Scientist: Which surface does the nanobody cover on this bacterial metallo-beta-lactamase domain-containing protein?

The target is: MWQLPFENYTGELVFLQEGDFIEVGEDRLAVLLTPGHSPGSLSFYAEKEGFVIGGDVLFNGSVGRTDLPGGSFTTLFQSIQTKLFVLPDDTKVYSGHGPVTTIGFEKMNNPYVKLF

The starting nanobody is: QVQLQESGGGLVQAGDSLRLSCTTSGSISGILKTGWFRQAPGEEREFGASILDNGITLYADSVKGRFTISRDNAKNTVYLQMNSLKAEDTAVYYCAAKQLTRGPGITVSDYWGQGTQVTVSS

Here is the predicted structure of the unmutated complex.
Amino acid sequence: MWQLPFENYTGELVFLQEGDFIEVGEDRLAVLLTPGHSPGSLSFYAEKEGFVIGGDVLFNGSVGRTDLPGGSFTTLFQSIQTKLFVLPDDTKVYSGHGPVTTIGFEKMNNPYVKLF
Amino acid sequence: QVQLQESGGGLVQAGDSLRLSCTTSGSISGILKTGWFRQAPGEEREFGASILDNGITLYADSVKGRFTISRDNAKNTVYLQMNSLKAEDTAVYYCAAKQLTRGPGITVSDYWGQGTQVTVSS
């Protein structure tokens, strides 16, 4: 199980792992381990609100870069297939880079990771 | 190039089982996943099941619990065990693979078999 240190509001290190939850405002986000960009890359899923925050994992029409130390495209591909593409198709994907997309759209159209 | 050869299709009765095989050959380095799609007459090709390089399996809801995908690495063969077959499982079943190839950048290529007919009579 991969963990990454996470510095909270008070400057303390907090380790997050698959299956943990965090509170952001009034939202409760499930922690998903989605390595590939880095070994400890995380995504945060708000099931009730229908969105996922992936950072550098899945973009509209693209994926996170994997050419830095610790990166692996094969690992990123597996993360997306097993952790993100299993979410409901209408789940919105926020990455902080480029337009908002959905799981369903990327499953059909993403040139790197589309289902088939 | 990657070549995919399906086998094991045929005519069976509802409730029967059937096992499909997909043998990969050629330049098979870099296979990310192998899987099965199916296409009934007049319908779009539908995802059935896949197995990733790391052994994790994925299934469409329509086949969960009835179909099992597995792999024999020594034979470069992926199997689809289909149990409790229904008339609605009648389709051409296609094996497909995704391959990662190296070059100036990353390329992911799709390969498809020719398909094998499965017919389930009621």
């Amino acid at each position: 199980m991969w963990q990454l240190p996470f510095e909270n509001y008070t400057g303390e290190l907090v380790f997050l792992q698959e299956g943990d939850f965090i509170e952001v405002g009034e939202d409760r986000l499930a922690v998903l381990l989605t390595p590939g960009h880095s070994p400890g890359s995380l995504s945060f899923y708000a099931e009730k609100e229908g969105f996922v925050i992936g950072g550098d994992v899945l973009f509209n029409g693209s994926v996170g870069r994997t050419d830095l130390p610790g990166g692996s495209f094969t690992t990123l591909f597996q993360s997306i297939q097993t952790k993100l593409f299993v979410l409901p198709d209408d789940t919105k994907v926020y990455s902080g880079h480029g337009p908002v997309t959905t799981i369903g759209f990327e499953k059909m159209n993403n040139p790197y990771v589309k289902l088939f | 190039q990657v070549q995919l050869q399906e086998s094991g299709g045929g005519l069976v009765q509802a409730g029967d089982s059937l096992r499909l095989s997909c043998t990969t050959s050629g330049s098979i380095s870099g296979i990310l996943k192998t899987g099965w799609f199916r296409q009934a007459p007049g319908e779009e090709r539908e995802f059935g099941a896949s197995i990733l390089d790391n052994g994790i399996t994925l299934y469409a809801d329509s086949v969960k619990g009835r179909f099992t995908i597995s792999r024999d690495n020594a034979k470069n063969t992926v199997y689809l065990q289909m149990n409790s077959l229904k008339a609605e499982d009648t389709a051409v079943y296609y094996c497909a693979a995704k391959q990662l190839t190296r070059g100036p950048g990353i390329t992911v290529s799709d390969y498809w078999g020719q398909g094998t007919q499965v017919t389930v009579s009621s």

Colleague: It covers a helical stretch and nearby loops, including the end of the chain, where aromatic rings lie beside glutamines and threonines. Every structure and binding effect described here is computed, not measured. Numbering is sequential along each chain and follows no antibody scheme. Each trial edits the binder and is compared with the parent sequence, the best design so far.

Scientist: Characterise the binding outcome of aspartate 53 to asparagine with arginine 102 to tyrosine.

Colleague: Improved binding is predicted, and both edits enter the parent sequence. Position 53 in CDR2 still only grazes target Thr74 and Gln78, but sheds its negative charge. In CDR3, Tyr102 brushes target Phe73, whereas arginine has no steady contact. Either edit could be responsible.

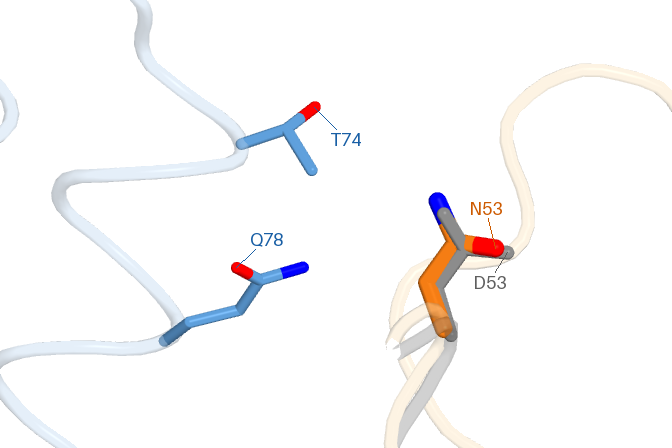
Aspartate 53 to asparagine, with the old side chain gray, the new one orange, and target Thr74 and Gln78 blue. These views use one predicted model apiece and draw its polar contacts as dashes; the discussion ignores those that don't recur across predictions.

Scientist: Is asparagine 54 to aspartate with alanine 96 to serine a gain or a loss?

Colleague: A large predicted loss, with no reliable bound structure. In the parent sequence, Asn54 hydrogen-bonds to target Gln78, and Ala96 in CDR3 rests against target Phe116. The added charge or the hydroxyl beside a hydrophobic ring may be unwelcome.

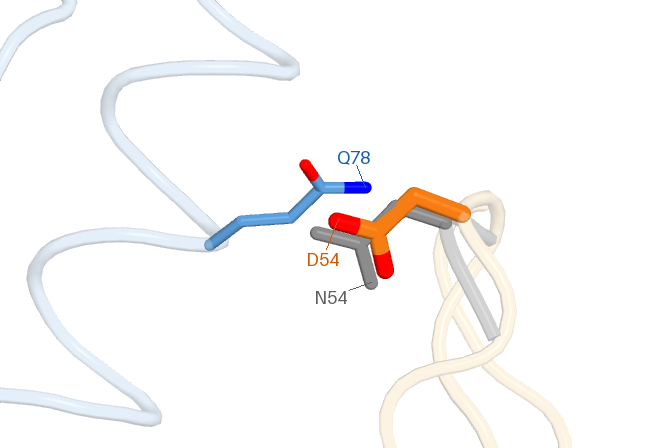
Asparagine 54 to aspartate, beside target Gln78.

Scientist: If isoleucine 106 to glycine is the only difference, does binding stay the same?

Colleague: No, predicted binding falls sharply, and the binder's placement becomes uncertain. Ile106 in CDR3 lies against target Phe73 and Tyr112. Glycine has no side chain to cover those rings and may also loosen the loop.

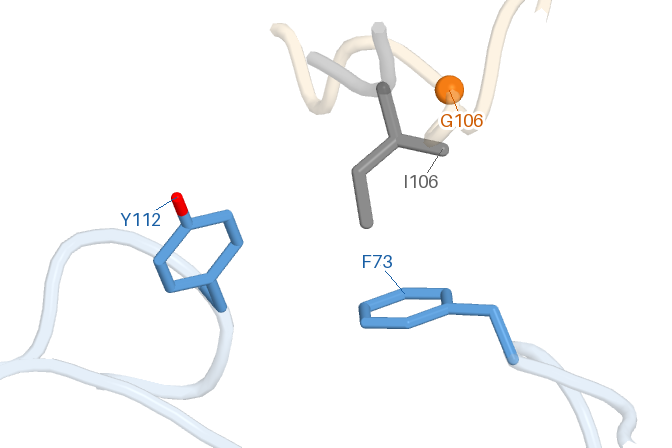
Isoleucine 106 to glycine, beside target Phe73 and Tyr112.

Scientist: Characterise the outcome of lysine 33 to tryptophan with leucine 100 to phenylalanine.

Colleague: Greatly impaired binding is predicted. Trp33 in CDR1 keeps contact with target Phe77 and Phe116 and packs against Leu115, but lacks lysine's hydrogen bond to Gln81. Phe100 in CDR3 meets target Phe73, as leucine does. Binder Leu32 gains contact with Phe73, while binder Lys98 loses Phe116, so the bulkier rings may disturb the fit.

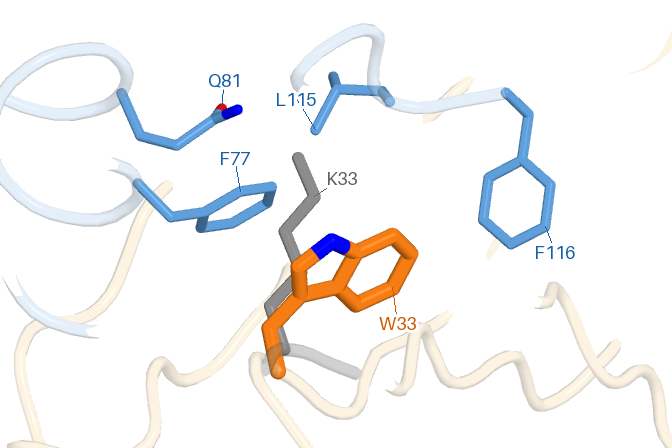
Lysine 33 to tryptophan, among target Phe77, Gln81, Leu115 and Phe116.

Scientist: Is alanine 96 to serine with aspartate 110 to isoleucine a gain or a loss?

Colleague: A heavy predicted loss, without a dependable binding arrangement. Both original CDR3 residues touch target Phe116. That ring's surroundings may be sensitive to shape and polarity, though this trial cannot separate the edits.

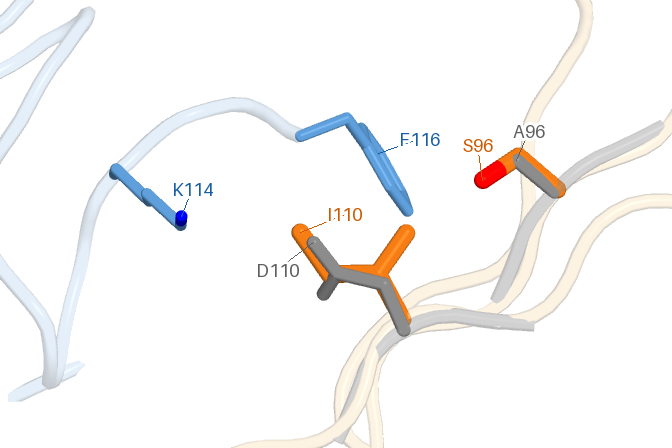
Alanine 96 to serine and aspartate 110 to isoleucine, overlaid on the earlier pose near target Lys114 and Phe116.

Scientist: With asparagine 54 to serine and aspartate 110 to glutamate, does binding stay the same?

Colleague: No, it is expected to drop steeply, and no trustworthy complex emerges. Serine may be too short to pack against target Gln78, while glutamate keeps the charge but adds length beside target Phe116.

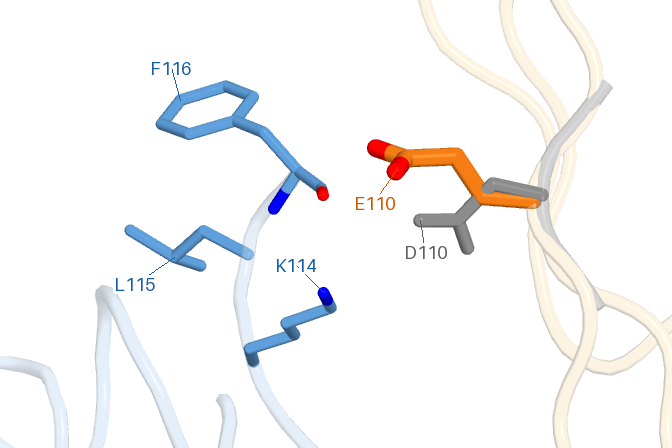
Aspartate 110 to glutamate, near target Lys114, Leu115 and Phe116.

Scientist: Characterise the outcome of leucine 32 to valine.

Colleague: Severely impaired binding is predicted, with the docking unresolved. Leu32 in CDR1 sits against target Thr74 and Phe77. Valine is also hydrophobic, but it is shorter and branches nearer the backbone, so it probably cannot fill that space.

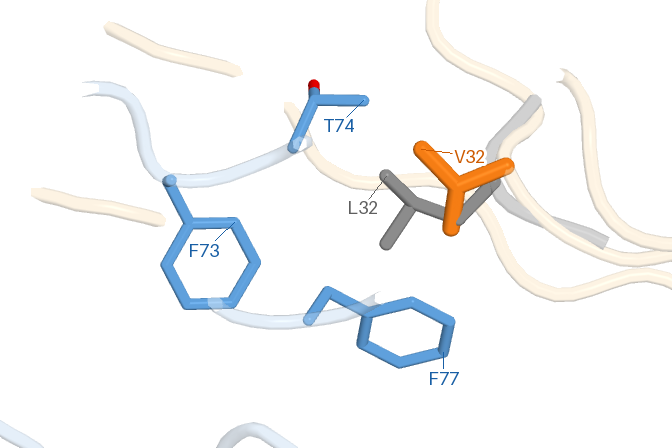
Leucine 32 to valine, overlaid on the earlier pose near target Phe73, Thr74 and Phe77.

Scientist: Is isoleucine 56 to phenylalanine with aspartate 110 to tyrosine a gain or a loss?

Colleague: A large computed loss, and the binder cannot be placed reliably. Ile56 in CDR2 contacts target Thr82, and Asp110 contacts target Phe116. Either site may lack room for an aromatic ring.

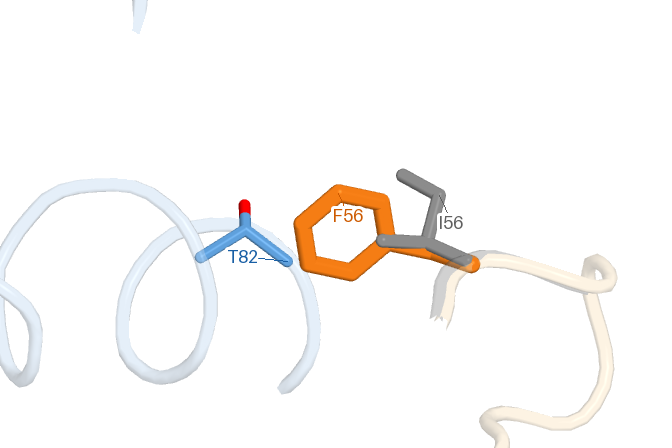
Isoleucine 56 to phenylalanine, overlaid on the earlier pose near target Thr82.

Scientist: With asparagine 53 to serine and tyrosine 102 to arginine, does binding stay the same?

Colleague: Yes, predicted binding is about the same, so the parent sequence stays. Ser53 hydrogen-bonds to target Gln78, and Arg102 skims target Phe73 much as tyrosine does. This variant differs from the start only at 53, suggesting that the earlier gain comes mainly from replacing aspartate.

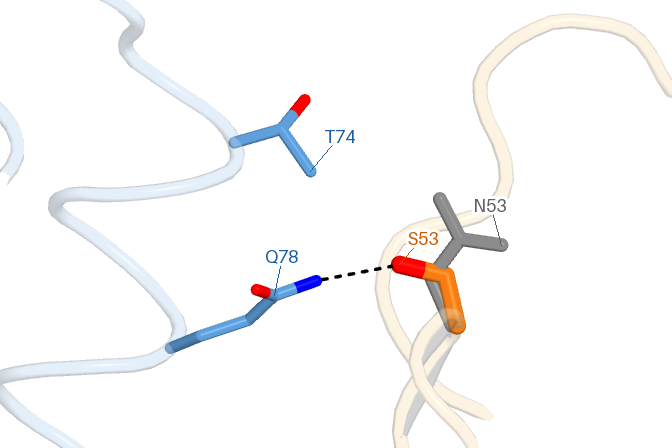
Asparagine 53 to serine, beside target Thr74 and Gln78.

Scientist: Characterise the outcome of leucine 32 to lysine.

Colleague: Much weaker binding is predicted, with no credible bound structure. Lysine puts a charge where leucine packs against target Thr74 and Phe77, and burying it is probably costly.

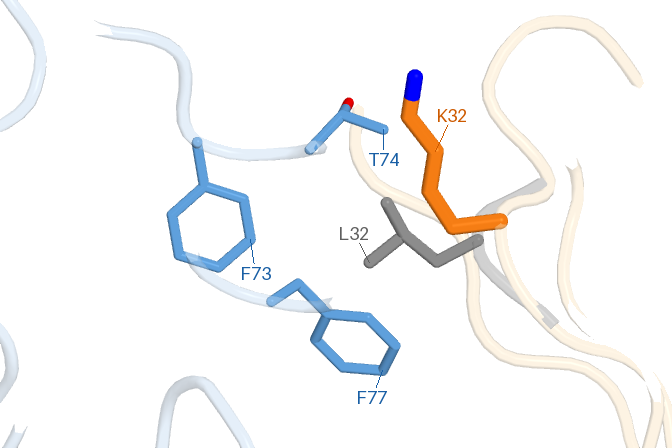
Leucine 32 to lysine, overlaid on the earlier pose near target Phe73, Thr74 and Phe77.

Scientist: Is asparagine 54 to leucine with isoleucine 106 to valine a gain or a loss?

Colleague: A wash in the predictions, so neither edit is kept. Leu54 gives up the hydrogen bond to target Gln78 but packs against it and Thr74, and binder Ile56 also reaches Gln78, perhaps compensating. Val106 still covers target Phe73 and Tyr112.

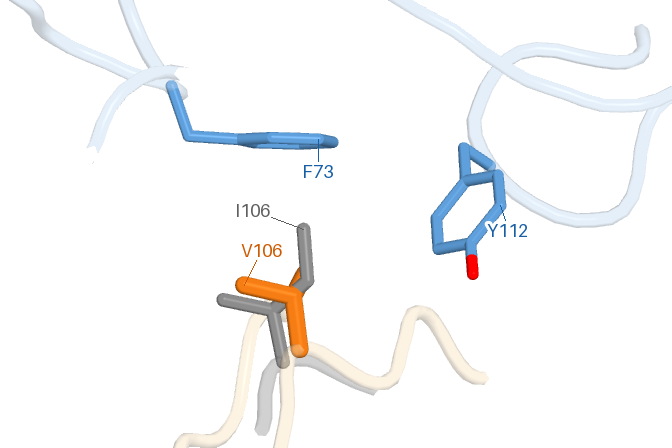
Isoleucine 106 to valine, beside target Phe73 and Tyr112.

Scientist: If leucine 58 to arginine is the only difference, does binding stay the same?

Colleague: No, predicted binding increases, and Arg58 joins the parent sequence. Leucine at this CDR2 position hardly reaches target Gln81, whereas the longer arginine hydrogen-bonds to its backbone. That seems to outweigh binder Asp110 losing contact with target Phe116.

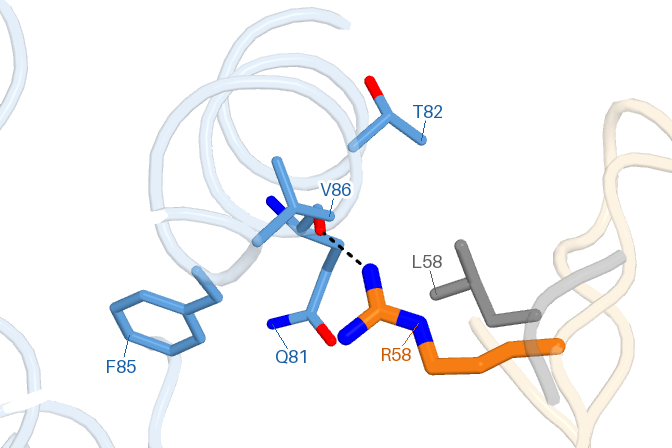
Leucine 58 to arginine, near target Gln81, Thr82, Phe85 and Val86.

Scientist: Characterise the outcome of asparagine 53 to lysine with arginine 58 to phenylalanine.

Colleague: Improved binding is predicted, and both edits are carried forward. Phe58 trades the bond to target Gln81 for packing against Thr82. Lys53 only grazes target Thr74 and Gln78, losing the Gln78 hydrogen bond that Asn53 makes in the parent sequence. Binder Asn54 now bonds to Gln78 through its own backbone, and binder Asp110 regains target Phe116. Better packing may explain the gain, but neither edit can be credited alone.

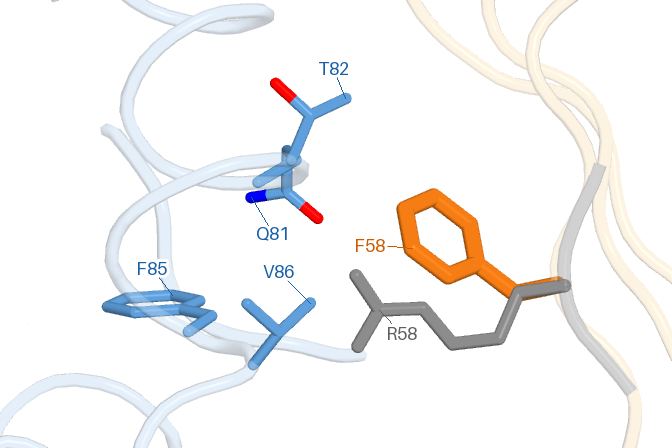
Arginine 58 to phenylalanine, near target Gln81, Thr82, Phe85 and Val86.

Scientist: Is tyrosine 102 to alanine with valine 108 to isoleucine a gain or a loss?

Colleague: A predicted loss. Ala102 gives up a faint touch on target Phe73, while Ile108 in CDR3 meets target Phe73 and Tyr112 just as valine does. These contacts do not clearly explain the decline.

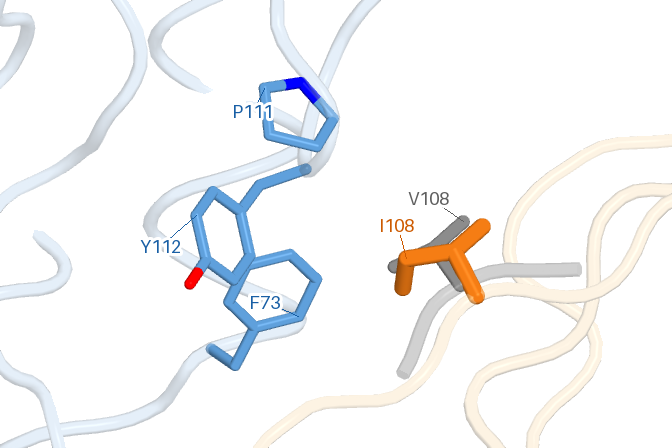
Valine 108 to isoleucine, near target Phe73, Pro111 and Tyr112.

Scientist: With lysine 33 to alanine and lysine 53 to serine, does binding stay the same?

Colleague: No, modelled binding decreases. Ala33 still touches target Phe77 and Phe116 but loses the hydrogen bond to Gln81. That loss may outweigh the new contacts, which include side-chain bonds from binder Ser53 and Asn54 to target Gln78.

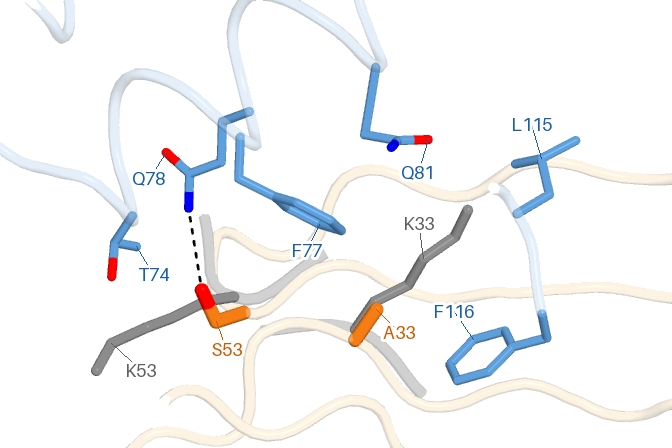
Lysine 33 to alanine and lysine 53 to serine, among target Thr74, Phe77, Gln78, Gln81, Leu115 and Phe116.

Scientist: Characterise the outcome of lysine 53 to aspartate with aspartate 110 to threonine.

Colleague: Greatly impaired binding is predicted. Asp53 touches target Thr74 and Gln78 as lightly as lysine does, but reverses the charge, and binder Asn54 bonds to Gln78 by its side chain instead of its backbone. Thr110 keeps little contact with target Phe116. The negative charge at 53, the lost packing or both may be responsible.

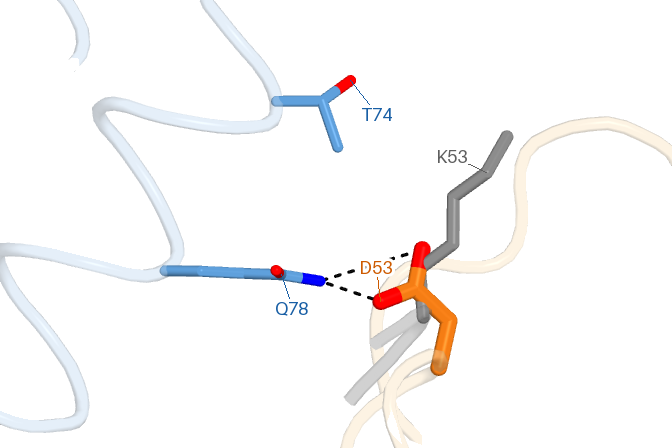
Lysine 53 to aspartate, beside target Thr74 and Gln78.

Scientist: Which design is best overall?

Colleague: The one combining aspartate 53 to lysine, leucine 58 to phenylalanine and arginine 102 to tyrosine. It is predicted to bind far better than the start, and its interface is modelled with confidence.

Its sequence is: QVQLQESGGGLVQAGDSLRLSCTTSGSISGILKTGWFRQAPGEEREFGASILKNGITFYADSVKGRFTISRDNAKNTVYLQMNSLKAEDTAVYYCAAKQLTYGPGITVSDYWGQGTQVTVSS

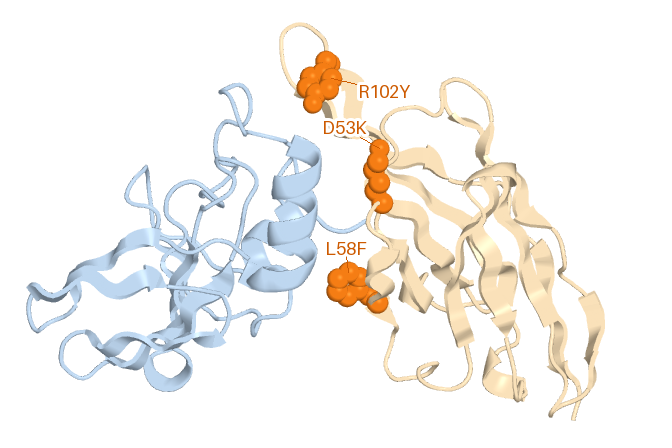
The whole final complex, with the target pale blue, the binder pale orange and side chains that differ from the start as orange spheres.

Scientist: What does this target want from a binder?

Colleague: The predictions favor closely fitted cover for its aromatic rings. Binder Leu32 covers target Phe77, while binder Leu100, Ile106 and Val108 gather around target Phe73, the last two also meeting Tyr112. Valine appears acceptable at 106. Target Phe116 is surrounded by binder Lys33, Phe37, Ala96, Lys98, Asp110 and Trp112. The two lysines combine packing with hydrogen bonds, Lys33 to target Gln81 and Lys98 to the backbone of target Lys114.

Along the target helix, the predictions favor a neutral or positive residue at binder position 53, asparagine or leucine at 54 against target Gln78, and Ile56 and Phe58 against target Thr82. They argue against shortening or charging binder Leu32, removing the side chain at 106 and placing aspartate at 53. Replacing binder Lys33, Ala96 or Asp110 also looks risky, although that evidence comes only from paired edits.